Designing a nanobody against Lactococcus lysozyme

The target is lysozyme from Lactococcus, possibly a single domain of it: MKVGTKGLNLIKEYEGCRLTAYDIGDGMITIGWGHAESKSSTSLVAGVTTWSQAKADAQLVSDLVSYENAVSGFFTRSFNQSQFDALVSFAYNLGGGVFDKYGWSRTASDSWICSQMILYV

The starting nanobody, numbered sequentially along its chain: QVQLQESGGGSVQAGGSLKLSCAASGRTSSIIQMGWFRQAPGQDREFVATIFSVGIALYADSVKGRFTISRDNAKNTGYLQMNSLKPEDTAVYYCAALELDKGRGLYRKVYWGQGTQVTVSS

Predicted structure:
């Protein structure tokens, strides 16, 4: 299952987009909608590498595949598009391992999932 | 800081309708998600509905098809339209809002309103 347009817009609202690569000292070089590559293996150069908006947008879709897989691979139940988009956004914000880290059920109910997505602190 | 003020609660007969409002004030630009929870006497607080800034809406099974959550981002206000009300919908309804810090020191903070009473008579 793939994130829809509303889910993409939700993630974009969180991340902000920067079209010149930058370095905040975390071991990564970041560009676009939060795309990050390890300094030790990247060709990105802080302050130098630039992307078009179209490249940043395409890279976000590509980067989301692992988070889409994290949601689809963890749960043994199905979701509608709205539920899936919300769960991928949650995983993107908190990391692809979030469901295992906090011991979620693979068959968790809609109500429980929705309460966790707002009440997690 | 964010403050939430609920309104629109009251008493209705079974089958009736109510519309709750939740007005947010303060630093509202970081509110990404609003929601409604409810608590009946002697029960745990339970999830009712949530809506994201982009209009994605999710519901508890017990209210699907009867309740509609919405928000007006320009007014920083969330709404819960409650139709076909049943006596089991009787509860204090609480608005919640989720703030995210978009910076690298990400955190999540939930704000709660004071609650508004909804009473549904048979």
């Amino acid at each position: 299952m793939k994130v829809g347009t509303k889910g993409l817009n939700l993630i974009k609202e969180y991340e902000g987009c920067r079209l010149t690569a930058y370095d905040i000292g975390d071991g990564m070089i970041t560009i676009g909608w939060g795309h990050a590559e390890s300094k030790s293996s990247t060709s990105l150069v802080a302050g130098v590498t630039t992307w078009s908006q179209a490249k940043a947008d395409a890279q976000l879709v590509s980067d989301l595949v692992s988070y889409e897989n994290a949601v689809s691979g963890f749960f043994t139940r199905s979701f509608n598009q709205s539920q899936f988009d919300a769960l991928v956004s949650f995983a993107y914000n908190l990391g692809g391992g979030v469901f295992d880290k906090y011991g979620w059920s693979r068959t968790a109910s809609d109500s429980w999932i929705c309460s966790q997505m707002i009440l997690y602190v | 800081q964010v403050q939430l003020q609920e309104s629109g609660g009251g008493s209705v007969q079974a089958g009736g309708s109510l519309k709750l409002s939740c007005a947010a004030s303060g630093r509202t630009s970081s509110i990404i998600q609003m929601g409604w929870f409810r608590q009946a006497p002697g029960q745990d607080r339970e999830f009712v509905a949530t809506i994201f800034s982009v209009g994605i809406a999710l519901y508890a099974d017990s209210v699907k098809g009867r309740f509609t959550i919405s928000r007006d981002n320009a007014k920083n206000t969330g709404y819960l339209q409650m139709n076909s009300l049943k006596p089991e919908d009787t509860a204090v309804y609480y608005c919640a809002a989720l703030e995210l810090d978009k910076g690298r020191g990400l955190y999540r903070k939930v704000y709660w309103g004071q609650g508004t009473q909804v009473t549904v008579s048979s």

All structures and binding effects here are computed, and experiments would be needed to confirm them.

Trial 1. With Phe52 to Arg and Leu58 to Phe, both in CDR2, the binder is predicted to fall far below the template, for now the starting design. In the template, Phe52 rests against the target's helical Leu10 and Ala86, and Leu58 against Ser82, Gln83 and Cys114. The variant cannot be placed reliably, perhaps because the first patch resists charge or the second lacks room for a ring.

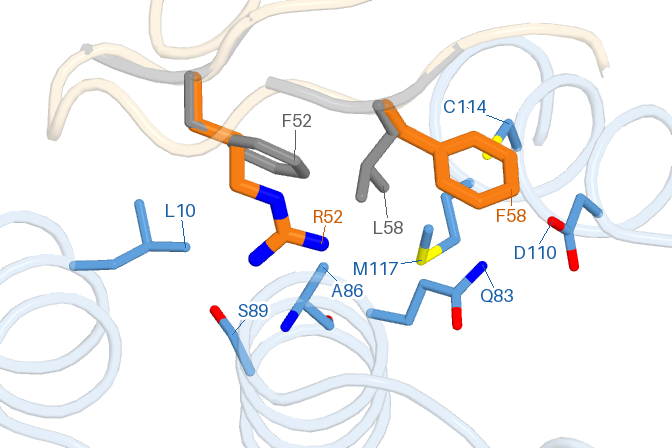
Phe52 to Arg and Leu58 to Phe, overlaid on the template's pose near target Leu10, Ala86 and Cys114, with old side chains gray, new ones orange and target residues blue. The close-ups each come from a single predicted structure, whose polar contacts are dashed; the description keeps to bonds found in a majority of the models.

Trial 2. My read on Val54 to Gln in CDR2 and Arg108 to Ile in CDR3 is a probable large loss in affinity. Gln54 keeps valine's contacts with target Asn9 and Leu10 and adds a hydrogen bond to Glu13. Ile108 still meets target Tyr120 but cannot make arginine's hydrogen bonds to Asn93 and the backbone of Met117 and Tyr120. The binder's Ile32 and Val110 also lose contacts, so the cost may be spread out.

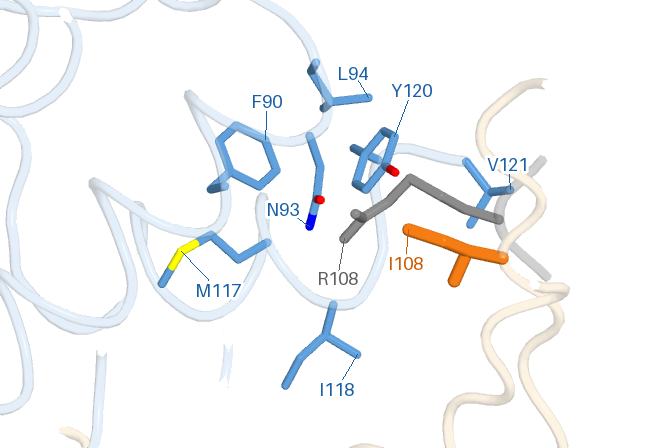
Arg108 to Ile, with target Asn93, Met117 and Tyr120.

Trial 3. Per the model, Val54 to Ala with Leu58 to Asn probably lowers affinity sharply. No dependable pose emerges. Both mutations remove nonpolar surface from CDR2, which plausibly weakens its fit against target Leu10 and Cys114.

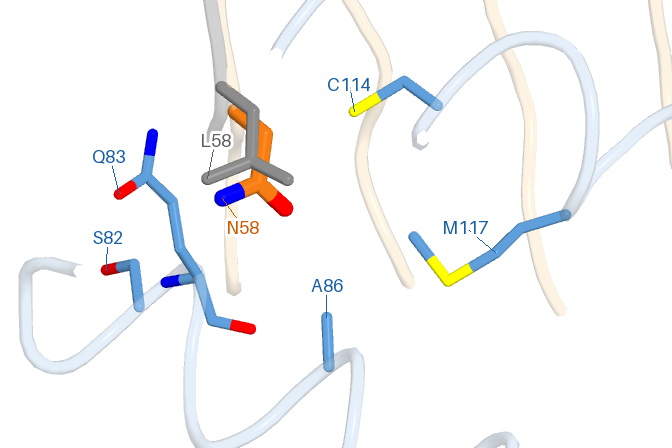
Leu58 to Asn, with target Ser82, Gln83 and Cys114.

Trial 4. Given Phe52 to Tyr and Arg108 to Gly, the binder is predicted to perform like the template, which stays. Tyr52 preserves the ring's contacts with target Leu10 and Ala86. Gly108 gives up all of arginine's interactions, while binder Leu98 picks up target Val121 and binder Leu106 picks up Asn93. Arg108 therefore looks dispensable in this setting.

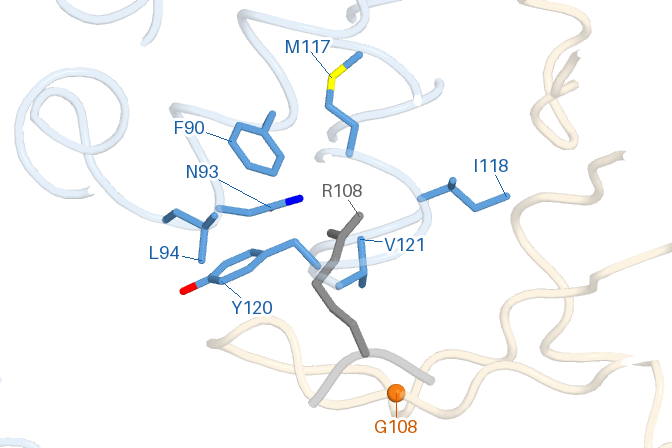
Arg108 to Gly, with target Asn93, Tyr120 and Val121.

Trial 5. For Phe52 to Leu and Arg108 to Val, I expect a steep drop in affinity. The binding arrangement becomes uncertain. Leucine is hydrophobic but may not replace a flat ring against target Leu10 and Ala86, although Val108 could share the blame.

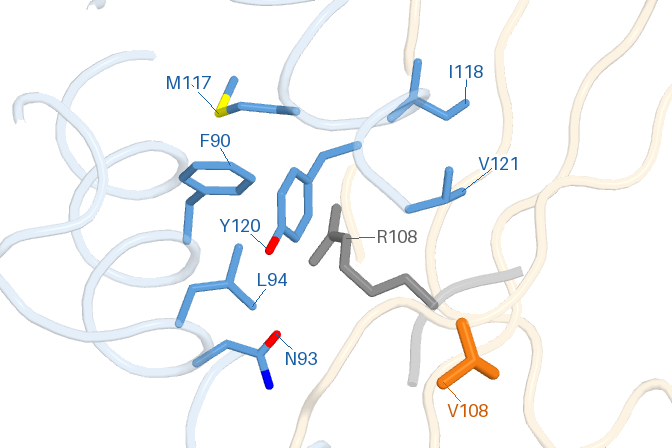
Arg108 to Val, overlaid on the template's pose near target Asn93 and Tyr120.

Trial 6. In the model, Leu98 to Met with Arg108 to Asn, both in CDR3, leaves affinity about unchanged, and neither is kept. Met98 lies against target Ile118 as leucine does, a like-for-like nonpolar exchange. Asn108 makes no lasting contact, again suggesting that arginine's hydrogen bonds can be spared.

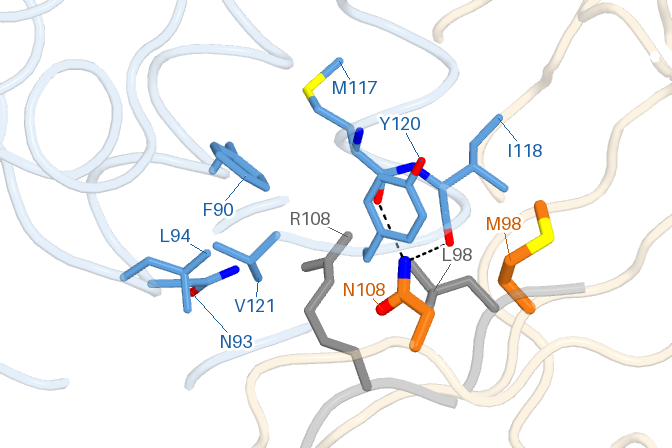
Leu98 to Met and Arg108 to Asn, with target Asn93, Ile118 and Tyr120.

Trial 7. With Ala57 to Gly and Leu58 to Lys in CDR2, the binder is predicted to do far worse than the template. Ala57 only grazes target Ser82, whereas Leu58 is well seated, and the variant has no trustworthy pose. A charge beside target Cys114 is a plausible cause, though glycine might also loosen CDR2.

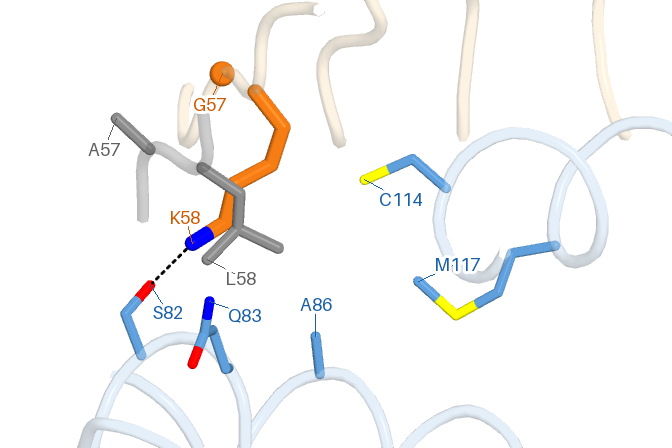
Ala57 to Gly and Leu58 to Lys, with target Ser82, Gln83 and Cys114.

Trial 8. I read Phe52 to Gly and Tyr59 to Trp, both in CDR2, as a probable major loss in affinity. The model cannot settle on a placement. Tyr59 merely brushes target Asp110, so suspicion falls on removing the ring that covers Leu10 and Ala86, but the pair does not isolate it.

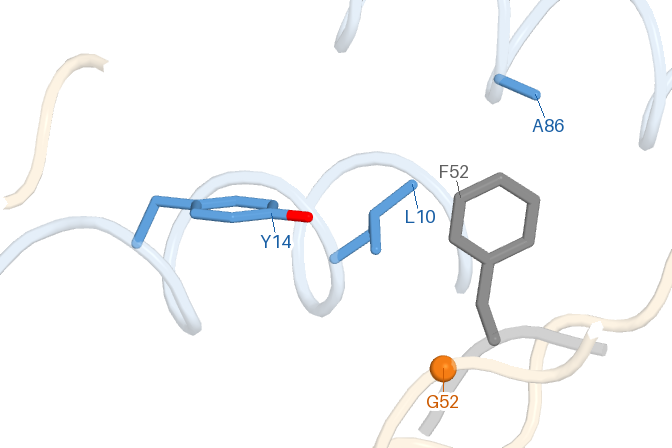
Phe52 to Gly, with target Leu10, Tyr14 and Ala86.

Trial 9. According to the model, Lys102 to Ser and Arg108 to Val in CDR3 probably lower affinity. Ser102 stays against target Tyr14, its hydrogen bond moving from the backbone of Glu13 to that of Tyr14. Val108 retains only the contact with Tyr120. A pose survives with this valine, which strengthens the suspicion against Leu52 in trial 5.

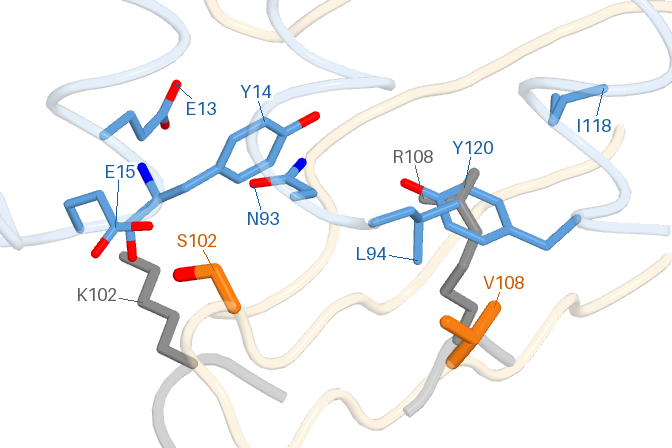
Lys102 to Ser and Arg108 to Val, with target Glu13, Tyr14 and Tyr120.

Trial 10. Carrying Phe52 to Tyr in CDR2 and Leu106 to Arg in CDR3, the binder is predicted to outperform the template. Tyr52 holds the same target residues, Leu10 and Ala86. Leu106 makes only glancing contact with target Asn93, and Arg106 has no steady partner, so the contacts do not explain the gain. Both mutations enter the template.

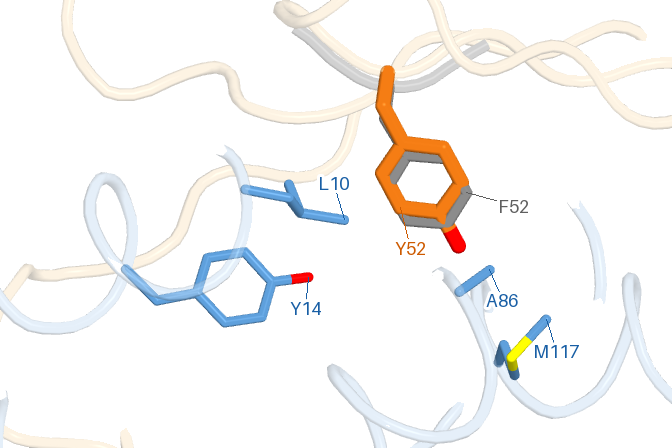
Phe52 to Tyr, with target Leu10, Tyr14 and Ala86.

Trial 11. For Gly105 to Tyr and Val110 to Arg in CDR3, I expect no real difference in affinity. Tyr105 finds no stable contact where glycine skims target Asn93 and Leu94. Arg110 keeps valine's contact with target Leu119 and hydrogen-bonds to its backbone, and binder Arg106 forms a salt bridge with Glu15. Losses elsewhere, including binder Gly103's backbone bond to Tyr14, may offset these additions. The template stands.

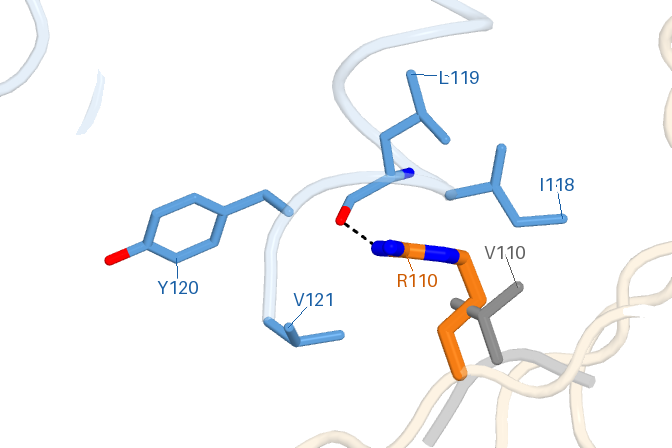
Val110 to Arg, with target Ile118, Leu119 and Tyr120.

Trial 12. Per the model, Leu58 to Ile with Arg108 to Ser probably cuts affinity heavily. Ile58 still reaches target Gln83 and Cys114 but loses Ser82, while Ser108 trades arginine's partners for Val121. Binder Phe37 and Val110 both leave target Leu119. Since other short residues at 108 are tolerated, the branching of the side chain at 58 may matter.

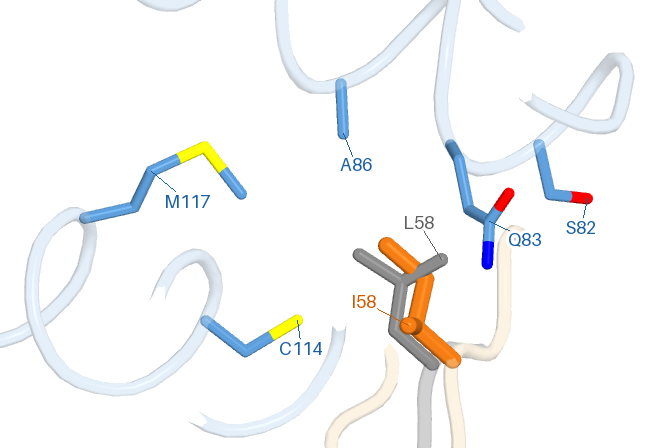
Leu58 to Ile, with target Ser82, Gln83 and Cys114.

Trial 13. With Ser53 to Thr in CDR2 and Gly103 to Asp in CDR3, the binder is predicted to match the template, and neither is adopted. Threonine's hydroxyl preserves the hydrogen bond to target Glu13. Asp103 loses glycine's backbone bond to target Tyr14, apparently at little cost.

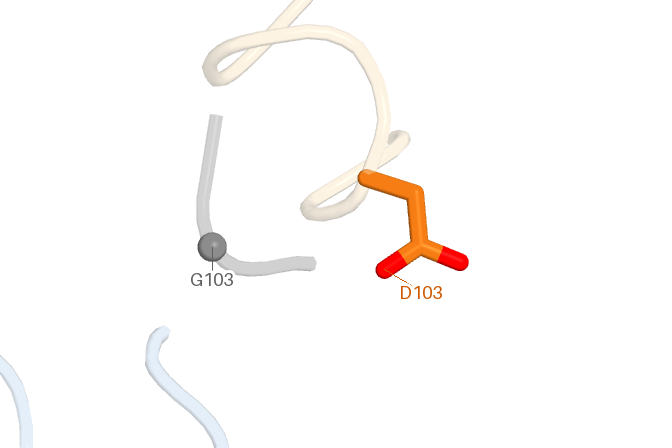
Gly103 to Asp, with the old binder overlaid on the new pose and no target residue near enough to draw.

Trial 14. My read on Ala57 to Lys in CDR2 and Val110 to Tyr in CDR3 is a probable loss in affinity. Lys57, like alanine, hardly meets target Ser82. Tyr110 leaves target Leu119 for Ile118 and Val121, hydrogen-bonding to the Ile118 backbone. Valine and arginine both keep the Leu119 contact, so giving it up may be the cost.

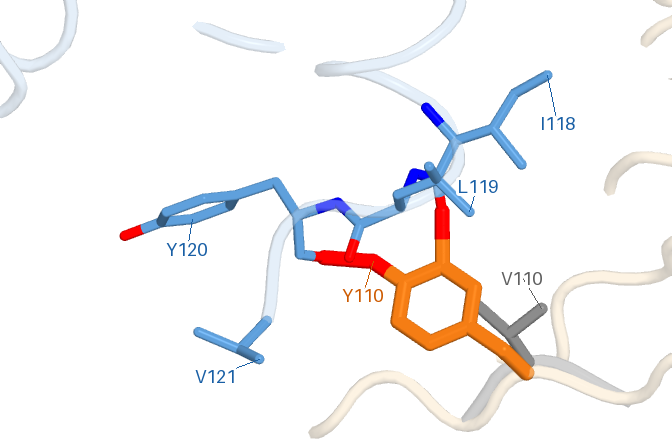
Val110 to Tyr, with target Ile118, Leu119 and Val121.

Trial 15. In the model, Val54 to Trp in CDR2 and Gly105 to Asn in CDR3 probably reduce affinity greatly. Trp54 keeps target Leu10 but swaps Asn9 for Lys6, and Asn105 makes no steady contact. Binder Ile32 and Ser53 lose Glu13, and Leu58 loses Ser82, suggesting that the bulky ring displaces its neighbors.

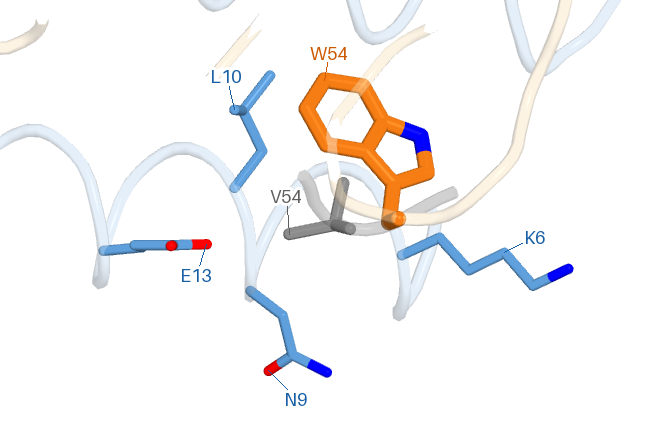
Val54 to Trp, with target Lys6, Asn9, Leu10 and Glu13.

Trial 16. Given Leu98 to Gln and Tyr107 to Glu in CDR3, the binder is predicted to surpass the template. Leu98 only skims target Met117 and Ile118 in this template. Gln98 rests against Ile118 and hydrogen-bonds to the backbone of Met117, Ile118 and Tyr120, while binder Arg108 releases its backbone bonds there. An amide seems well suited to this exposed backbone at the end of a helix. Position 107 has no steady contact before or after, but may act indirectly, as binder Arg106 gains a salt bridge to Glu15. Both mutations are carried forward.

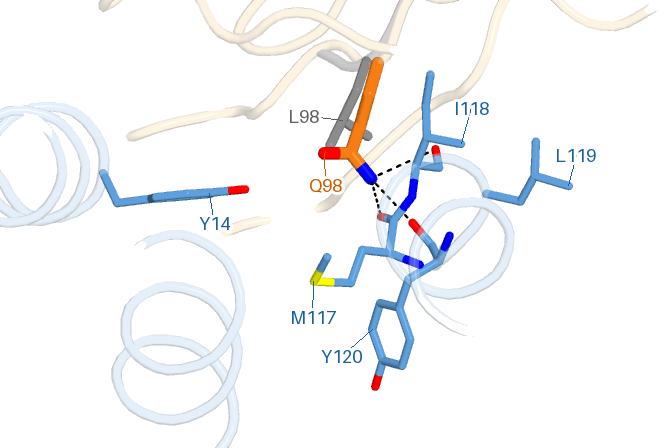
Leu98 to Gln, with target Met117, Ile118 and Tyr120.

Trial 17. For Val54 to Ile and Leu58 to Gly in CDR2, I expect lower affinity. Ile54 keeps target Leu10 and shifts from Asn9 to Lys6. Gly58 gives up Ser82 and Gln83 and scarcely reaches Cys114. Binder Thr50 now meets Cys114, perhaps only partly filling the space that leucine leaves.

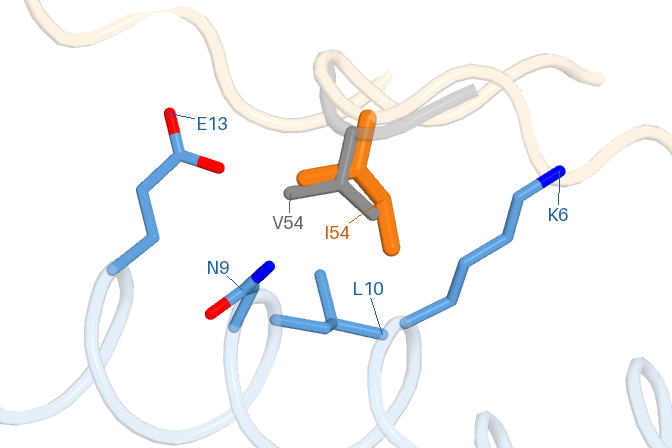
Val54 to Ile, with target Lys6, Asn9 and Leu10.

Trial 18. Per the model, Ser30 to Gly in CDR1 with Arg108 to Leu in CDR3 probably boosts affinity. Position 30 has no steady contact either way. Leu108 keeps the contact that arginine makes with target Tyr14 in this template and drops Tyr120 and Asn93. Binder Gln98 now also meets Tyr14, while Arg106 exchanges its salt bridge for hydrogen bonds to the backbone of Tyr14 and Glu15. Closer packing around Tyr14 may be the benefit, though Gly30 could contribute. Both are kept.

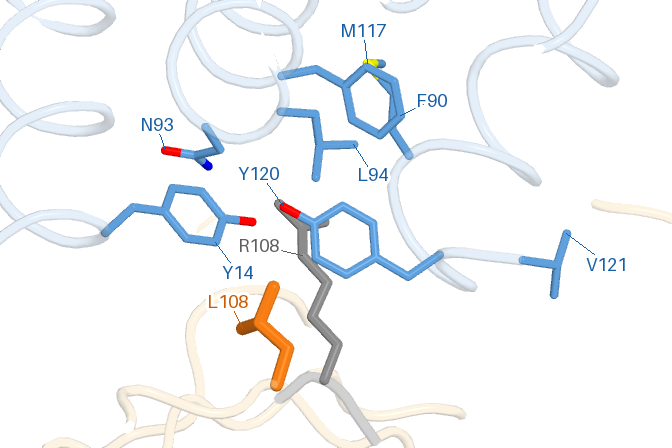
Arg108 to Leu, with target Tyr14, Asn93 and Tyr120.

This last template is the best design overall, predicted to bind far better than the start and with a confidently modelled interface. It carries Gly30, Tyr52, Gln98, Arg106, Glu107 and Leu108: QVQLQESGGGSVQAGGSLKLSCAASGRTSGIIQMGWFRQAPGQDREFVATIYSVGIALYADSVKGRFTISRDNAKNTGYLQMNSLKPEDTAVYYCAAQELDKGRGRELKVYWGQGTQVTVSS

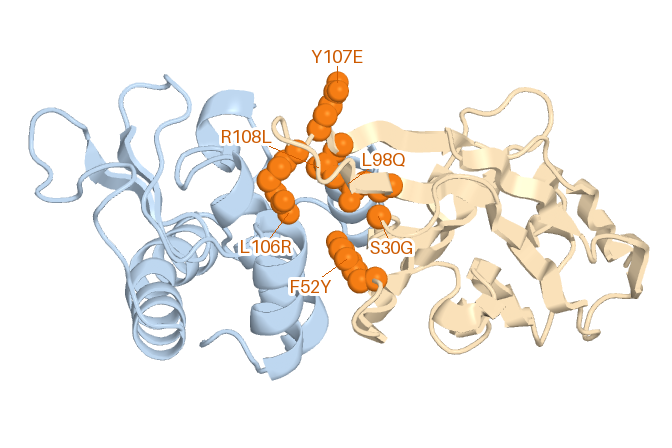
The final complex, with the target pale blue, the binder pale orange and side chains that differ from the start as orange spheres.

For this target, the predictions favor a closely fitted CDR2: an aromatic ring at binder position 52 against Leu10 and Ala86, a hydroxyl at 53 for Glu13, valine at 54 against Asn9 and Leu10, and leucine at 58 against Ser82, Gln83 and Cys114. Every variant that removes the ring or replaces Val54 or Leu58 fares worse, so such changes are best avoided, although each is tested alongside another mutation.

The favored designs also keep the framework's Phe37, Phe47 and Trp112 over the target helix from Ser111 to Leu119, and Lys64 paired with target Asp110. These positions are not varied. Binder position 110 appears to need a side chain that stays on Leu119, which tyrosine does not.

Elsewhere, the predictions favor surrounding target Tyr14 with the binder's nonpolar Ile32, Leu100 and Leu108, while Gln33, Gln98 and Arg106 hydrogen-bond to Tyr14 and nearby target backbone. Extra hydrogen bonds alone are a poor guide, since variants that add one at 54 or 110 bring no predicted gain.